# A nanobody against a rosid CMP/dCMP-type deaminase

The target is a CMP/dCMP-type deaminase domain-containing protein from rosids, possibly just one domain of it: MEHDAAAISANAVEDRDHKFLAIAVEESYKGVECGDGYPYGAVIVRNDEVIVSSHNMVLRNKDSSAHAEMIAIREASQKLDQIELPECEIYASCEPCPMCFGAIHFSKIKRLVYGAKAEAAGSIGFSSFIGDAWKDAGFPKLEIKKIDDSGAEQVFEKTKDKFK

The starting binder is a 120-residue nanobody: QVQLQESGGGLVQAGGSLRLSCAASGSTDSLIFTGWYRQAPGKQRELLASITRYGYIYYADSVKDRFTISRDNAKNTVYLQINSLKPEDTAVYYCNSVGFGQSSGNGDYWGQGTQVTVSS

Predicted structure:
Amino acid sequence: MEHDAAAISANAVEDRDHKFLAIAVEESYKGVECGDGYPYGAVIVRNDEVIVSSHNMVLRNKDSSAHAEMIAIREASQKLDQIELPECEIYASCEPCPMCFGAIHFSKIKRLVYGAKAEAAGSIGFSSFIGDAWKDAGFPKLEIKKIDDSGAEQVFEKTKDKFK
Amino acid sequence: QVQLQESGGGLVQAGGSLRLSCAASGSTDSLIFTGWYRQAPGKQRELLASITRYGYIYYADSVKDRFTISRDNAKNTVYLQINSLKPEDTAVYYCNSVGFGQSSGNGDYWGQGTQVTVSS
Repeated sequence: MEHDAAAISANAVEDRDHKFLAIAVEESYKGVECGDGYPYGAVIVRNDEVIVSSHNMVLRNKDSSAHAEMIAIREASQKLDQIELPECEIYASCEPCPMCFGAIHFSKIKRLVYGAKAEAAGSIGFSSFIGDAWKDAGFPKLEIKKIDDSGAEQVFEKTKDKFK
Repeated sequence: QVQLQESGGGLVQAGGSLRLSCAASGSTDSLIFTGWYRQAPGKQRELLASITRYGYIYYADSVKDRFTISRDNAKNTVYLQINSLKPEDTAVYYCNSVGFGQSSGNGDYWGQGTQVTVSS
């Protein structure tokens, strides 16, 4: 029974990953539309429920560290009244930068799903994130998944004119 | 505060087509995601296609060359065109929408479903 449920639920996990990533991508568009920040969104999920949906707030907060993932983690901890988020998964419209990977690690989030590679931000004048040290840094409890062909990269092309 | 109403199901011969509609009413400005799912008896519900407010579209591999999702913003309605229907497409088809500003897992809305039956 448990073995069959795991096999059957593989499609369910794929289906919900697409849904939650789509919501993160929508949050990235919303942040640009309302003037809060750059086109990055993040969603934190626990037990298949959205806990928070947040976007980049760098422009609104005048805070260069106010990345979508940072805002989402802070809001989720406050909402759940928890320092750590071990039952949570995070969906990011774009690959997290080294700062946000560190925050994901310290929060004990067990799983990261992302859509766009960091290089896609070139359309809005951003360079790739600094270094690959996180890839070799030994974050052994974090499962990482990239959804290919998600359309998340299009966010940067569609919003590039708002940053010129 | 959102209600979803599916329509357009029915009995159709194999090879035929139907257009399913998901009409949203209430606080629809909050909706950011709408997905079409189906569930056959004894099977898990599966996502077939989705569309977001800013136009991000997803199709499951099993249906991407036969099904088309679209939206009419004036009518607050999301459509699923289902072509080249096969008996294995027989299922209850559900729409699901997620609303902006949901903070505790609320704002995940489901319609009641519409039956599609494909005869051979």

The site centres on a helical stretch of the target, where hydrophobic A22 and I23 lie between D15, H18 and K19 on one side and E26, E27, Y29 and K30 on the other. Nearby are strand residue V50 and a loop containing D149, S150 and G151. Numbering is sequential along each chain, not by an antibody scheme.

The structures are modelled rather than measured, so every effect on binding is a prediction. Each mutant is compared with the parent sequence, the best design up to that point.

## CDR2 against the helix and loop

Y54R+Y56R gives a large predicted loss. In the parent sequence, binder Y54 lies against target E26, Y29 and K30 and hydrogen-bonds to E33, while Y56 rests on A22, S150 and G151. Arginines might seem suited to the nearby acids, but the mutant cannot be placed reliably, perhaps because flexible chains replace two flat rings.

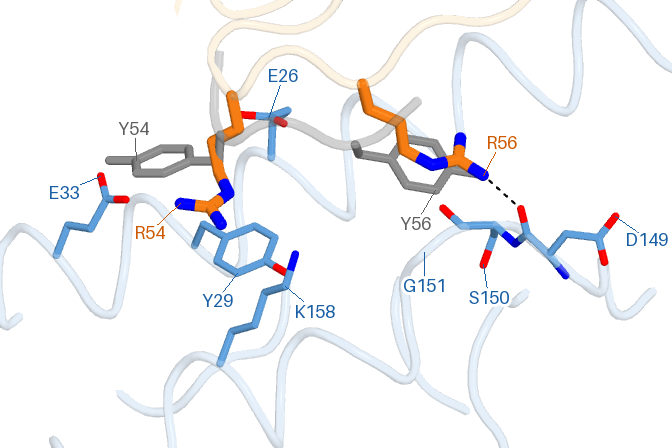
Y54R+Y56R near target E26, Y29, E33 and D149–G151, with old side chains gray, new ones orange and target residues blue. Each close-up shows one of several predicted models, with close polar atoms joined by dashes; the discussion ignores those that don't recur across predictions.

With Y54F+Y56F+S104R, the modelled interaction gets much weaker and the binding mode is uncertain. Phenylalanine keeps the rings but lacks the hydroxyls available for bonding to target E33 and the S150 backbone. That may matter, although the arginine replacing CDR3 S104, which only grazes target E49 and K79, could also be responsible.

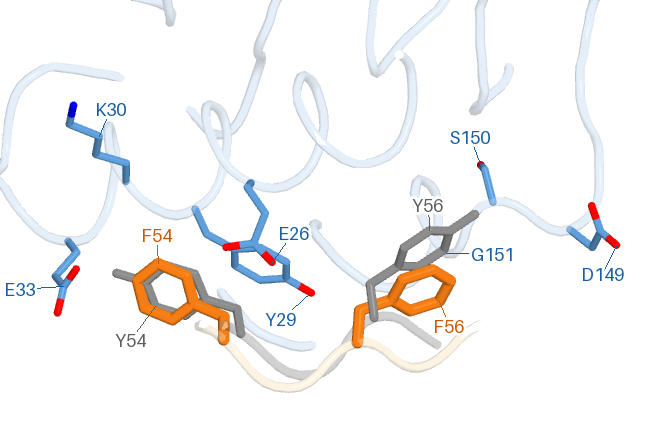
Y54F+Y56F near target E26, Y29, K30, E33 and D149–G151.

G55K alone brings a large predicted loss, again without a dependable placement. Binder G55 hardly meets target E26, so contacts explain little. The CDR2 turn may need a backbone shape that glycine adopts more easily.

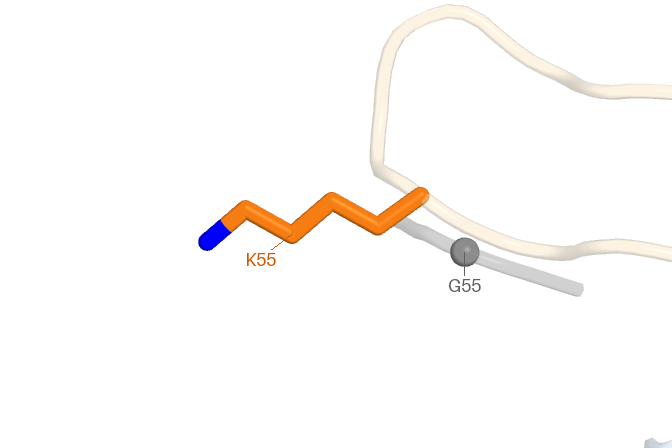
G55K, with no target residue close enough to be drawn.

## Around target K19, H18 and D149

The modelled interaction gets weaker with N96D+S104D. In CDR3, position 96 trades its hydrogen bond to target K19 for a salt bridge, and D104 finds no steady partner. Binder D108 already pairs with K19, so a second acid may add little, particularly against an acidic target.

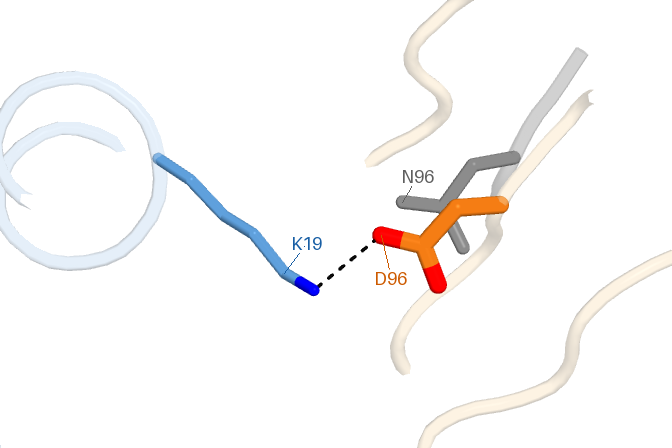
N96D beside target K19.

Y58R produces a predicted gain and enters the parent sequence. The CDR2 tyrosine simply leans on target H18, whereas arginine keeps that contact, adds a hydrogen bond to it and forms a salt bridge with D149. Its length and charge plausibly let it link helix and loop. Elsewhere, binder F100 settles onto target E26 and E27, and Y56 leaves A22.

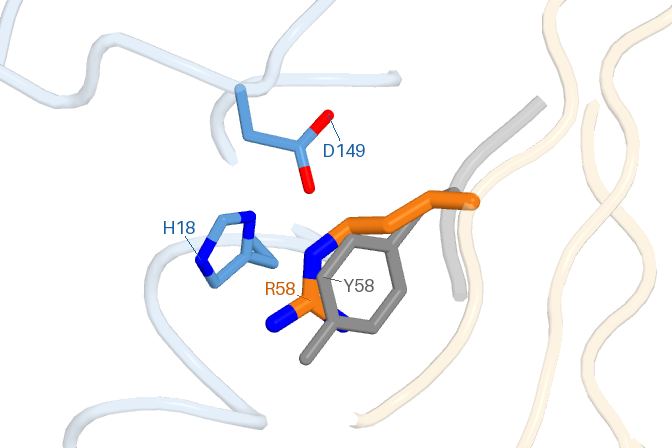
Y58R with target H18 and D149.

Y56H+G105T makes the modelled interaction stronger, and both mutations are carried forward. Binder Y56 by now reaches target D149, S150, G151 and Q154. The smaller histidine gives up Q154 but stays against S150 and G151, hydrogen-bonding to the backbone of D149 and S150. A compact polar ring may fit this loop better, though CDR3 position 105, without steady contacts before or after, could contribute indirectly.

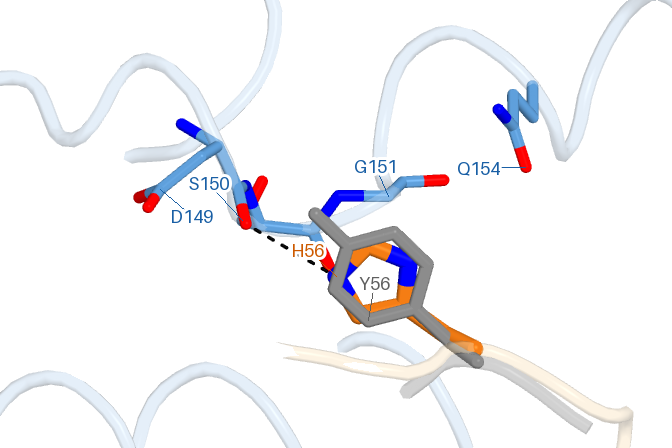
Y56H against target D149, S150, G151 and Q154.

## The surface around target E26

For T52N+F100Y+Q102T, the result is a large predicted loss with no trustworthy arrangement of the complex. In the parent sequence, CDR2 T52 hydrogen-bonds to target E26, CDR3 F100 covers E26, E27 and K30, and Q102 has no lasting contact. Two neighbours of E26 change together, and the blame cannot be assigned.

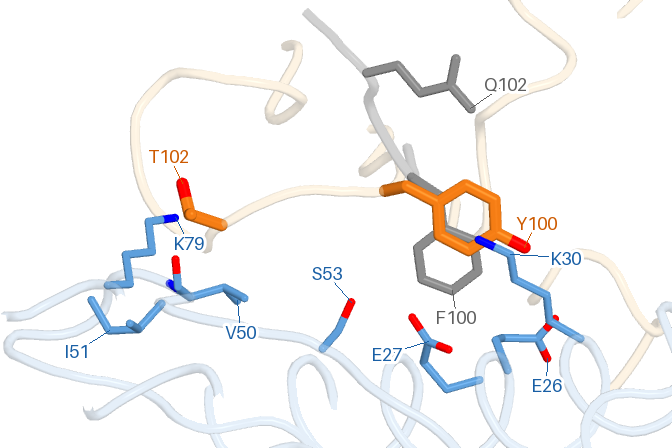
F100Y+Q102T laid onto the earlier design's pose, near target E26, E27, K30 and V50.

D29S+R53S weakens the modelled interaction. Position 29 in CDR1 stays clear of the target, while CDR2 S53 hydrogen-bonds to target E26, which the arginine only brushes. The nanobody shifts, gaining contacts with A22 and K19 but losing the bonds from T52 to E26 and from the framework L47 backbone to D15. The new bond may merely replace an old one.

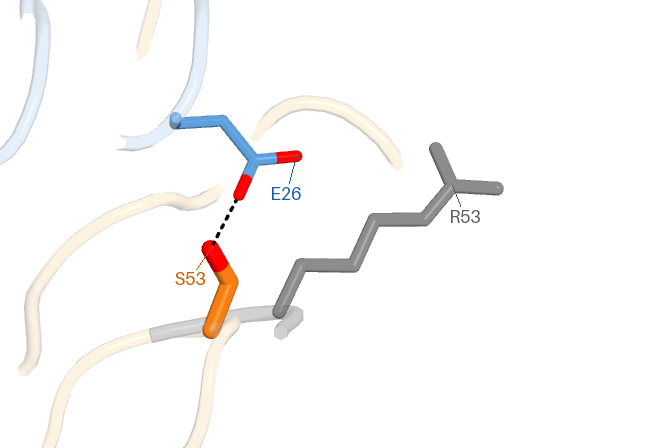
R53S beside target E26.

Y54T+N96Q+V98Y leaves the modelled interaction essentially unchanged, so the parent sequence stays. Binder T54 keeps the backbone bond to target E26 and the contact with Y29, exchanging a side-chain bond to E33 for one to E26. Q96 nearly loses K19, while Y98 extends from I23 to V50. Binder R53 gains salt bridges to E26 and E33, and R58 to D15. These changes may cancel out, but a ring at 54 is evidently dispensable in this combination.

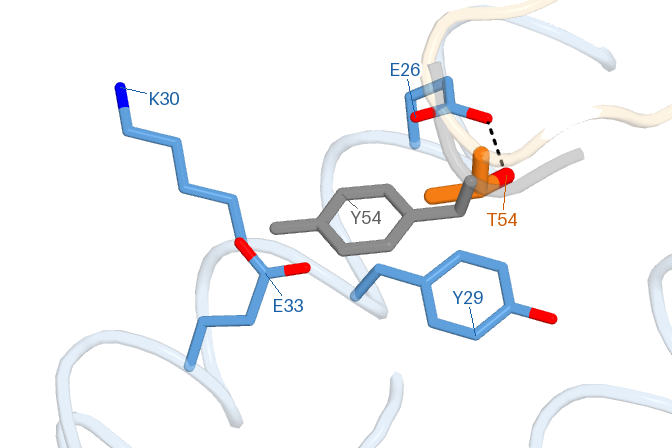
Y54T near target E26, Y29, K30 and E33.

A large predicted loss follows Y54L+F100L. Binder L54 still contacts target E26 and Y29 but cannot bond to E33, and L100 keeps E27 and K30 while leaving E26. The binder L47 bond to D15 also goes. The same extra salt bridges appear as in the previous mutant, so they do not ensure a gain. Losing the hydroxyl at 54 or the ring at 100 could account for the difference.

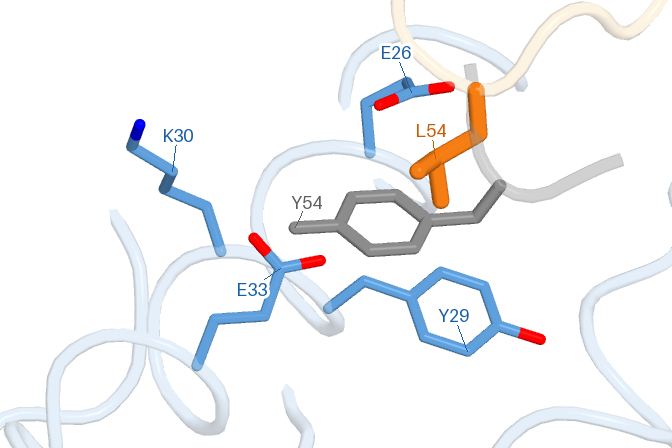
Y54L near target E26, Y29, K30 and E33.

## Across the length of the helix

R58H+N96R+F100L makes the modelled interaction much weaker, and no convincing complex emerges. Histidine is probably too short to preserve binder R58's salt bridge to target D149. Arginine at 96 would put a positive charge beside target K19, and leucine removes the ring over E26. Any of these could hurt.

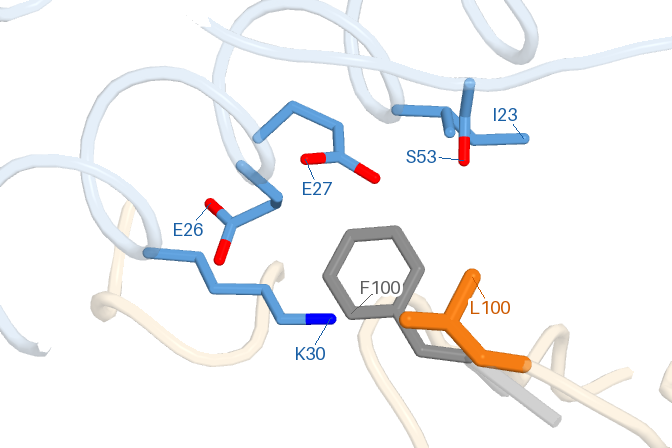
F100L laid onto the earlier design's pose, near target I23, E26, E27 and K30.

With R58S+F100I there is a large predicted loss, and the nanobody's position is unresolved. Serine is unlikely to span target H18 and D149, and isoleucine offers no flat face to E26, E27 and K30. The two effects cannot be separated.

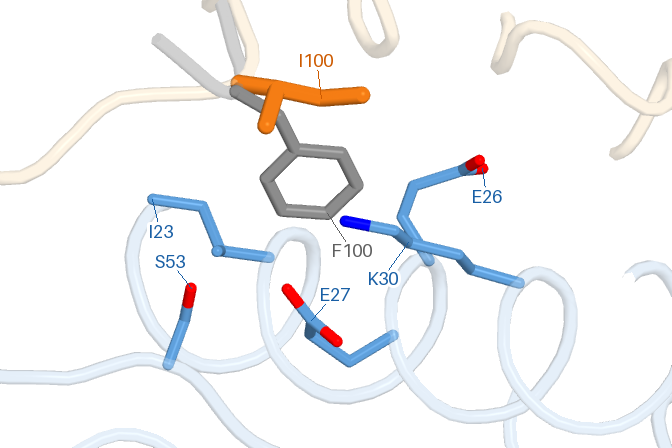
F100I near target I23, E26, E27 and K30.

R53S+F100Y+N106V yields a predicted gain and becomes the parent sequence. Binder S53 again bonds to target E26. Y100 leaves K30 but stays on E26 and hydrogen-bonds to E27. In CDR3, where N106 has no steady contact, valine meets hydrophobic I23 and V50.

The nanobody shifts, bringing I32 onto target A22, Y54 onto V25 and H56 into a further bond with D149. The T52 and L47 hydrogen bonds go, as does framework Q44's contact with target I8. R53S and F100Y each appeared in a weaker mutant, so N106V is a tempting explanation, but it is never tested alone.

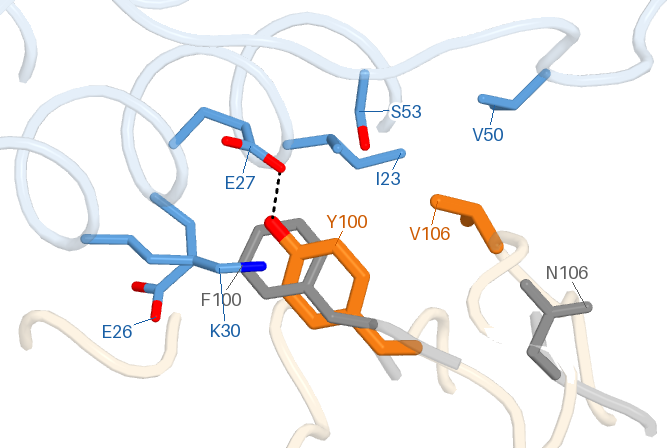
F100Y+N106V near target I23, E26, E27, K30 and V50.

## Target H18 and the A22–I23 patch

The modelled interaction gets much weaker with R58Y+V98T. The restored tyrosine touches target D149 but loses the salt bridge and H18, while the more polar T98 keeps K19 and loses I23. The nanobody shifts, and Y54 gains a bond to the target S150 backbone. The result fits the earlier benefit of R58, though the lost hydrophobic contact may contribute.

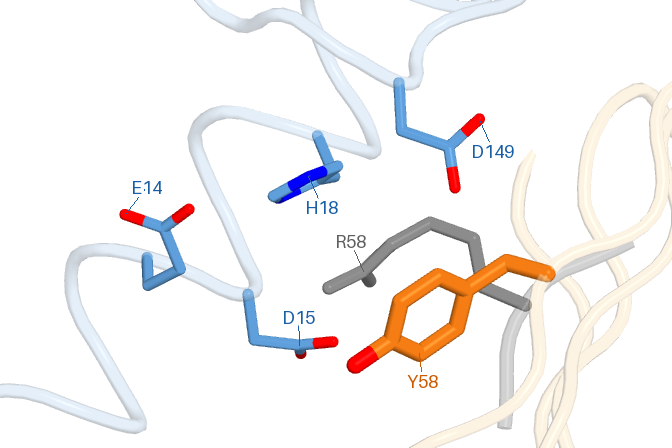
R58Y near target E14, D15, H18 and D149.

I32N causes a predicted loss. CDR1 I32 covers target A22, I23 and E26, whereas asparagine retains only I23. Binder V98 also leaves I23, and Y100 loses its bond to E27, despite new contacts at target H18 and the loop. A polar amide probably suits this hydrophobic patch poorly.

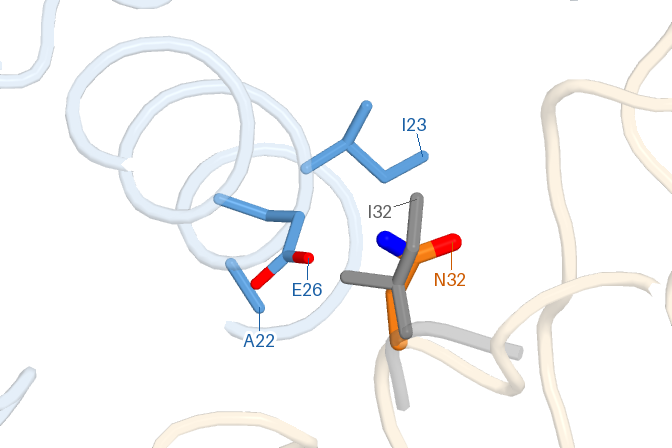
I32N near target A22, I23 and E26.

## What the target wants

The best design carries R53S+Y56H+R58Y's opposite at position 58, namely Y58R, together with F100Y+G105T+N106V. It shows a large predicted gain over the start, with a confidently modelled interface: QVQLQESGGGLVQAGGSLRLSCAASGSTDSLIFTGWYRQAPGKQRELLASITSYGHIRYADSVKDRFTISRDNAKNTVYLQINSLKPEDTAVYYCNSVGYGQSSTVGDYWGQGTQVTVSS

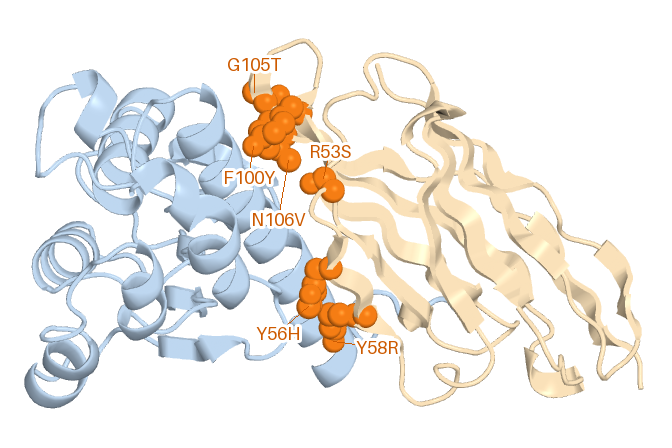
The final complex, with the target pale blue, the binder pale orange and side chains that differ from the start as orange spheres.

The predictions favor a hydrophobic centre with polar contacts around it. Binder I32, F33, V98 and V106 cover target A22, I23 and V50. R58 supplies a long, positive side chain for target H18 and D149, and H56 a compact polar ring for the adjoining loop. Neutral N96 and acidic D108 hold target K19. Further along the helix, binder S53 and Y100 offer hydroxyls to E26 and E27, while Y54 rests on V25 and Y29.

The clearest evidence, from single mutations, favors arginine at binder position 58, isoleucine over asparagine at 32, and glycine over lysine at 55. More tentatively, because these changes only come in combinations, the predictions favor keeping a hydroxyl at 54 and an aromatic ring at 100, and avoiding a charge at 96. Adding a salt bridge simply because an opposite charge lies nearby is no guarantee of a predicted gain.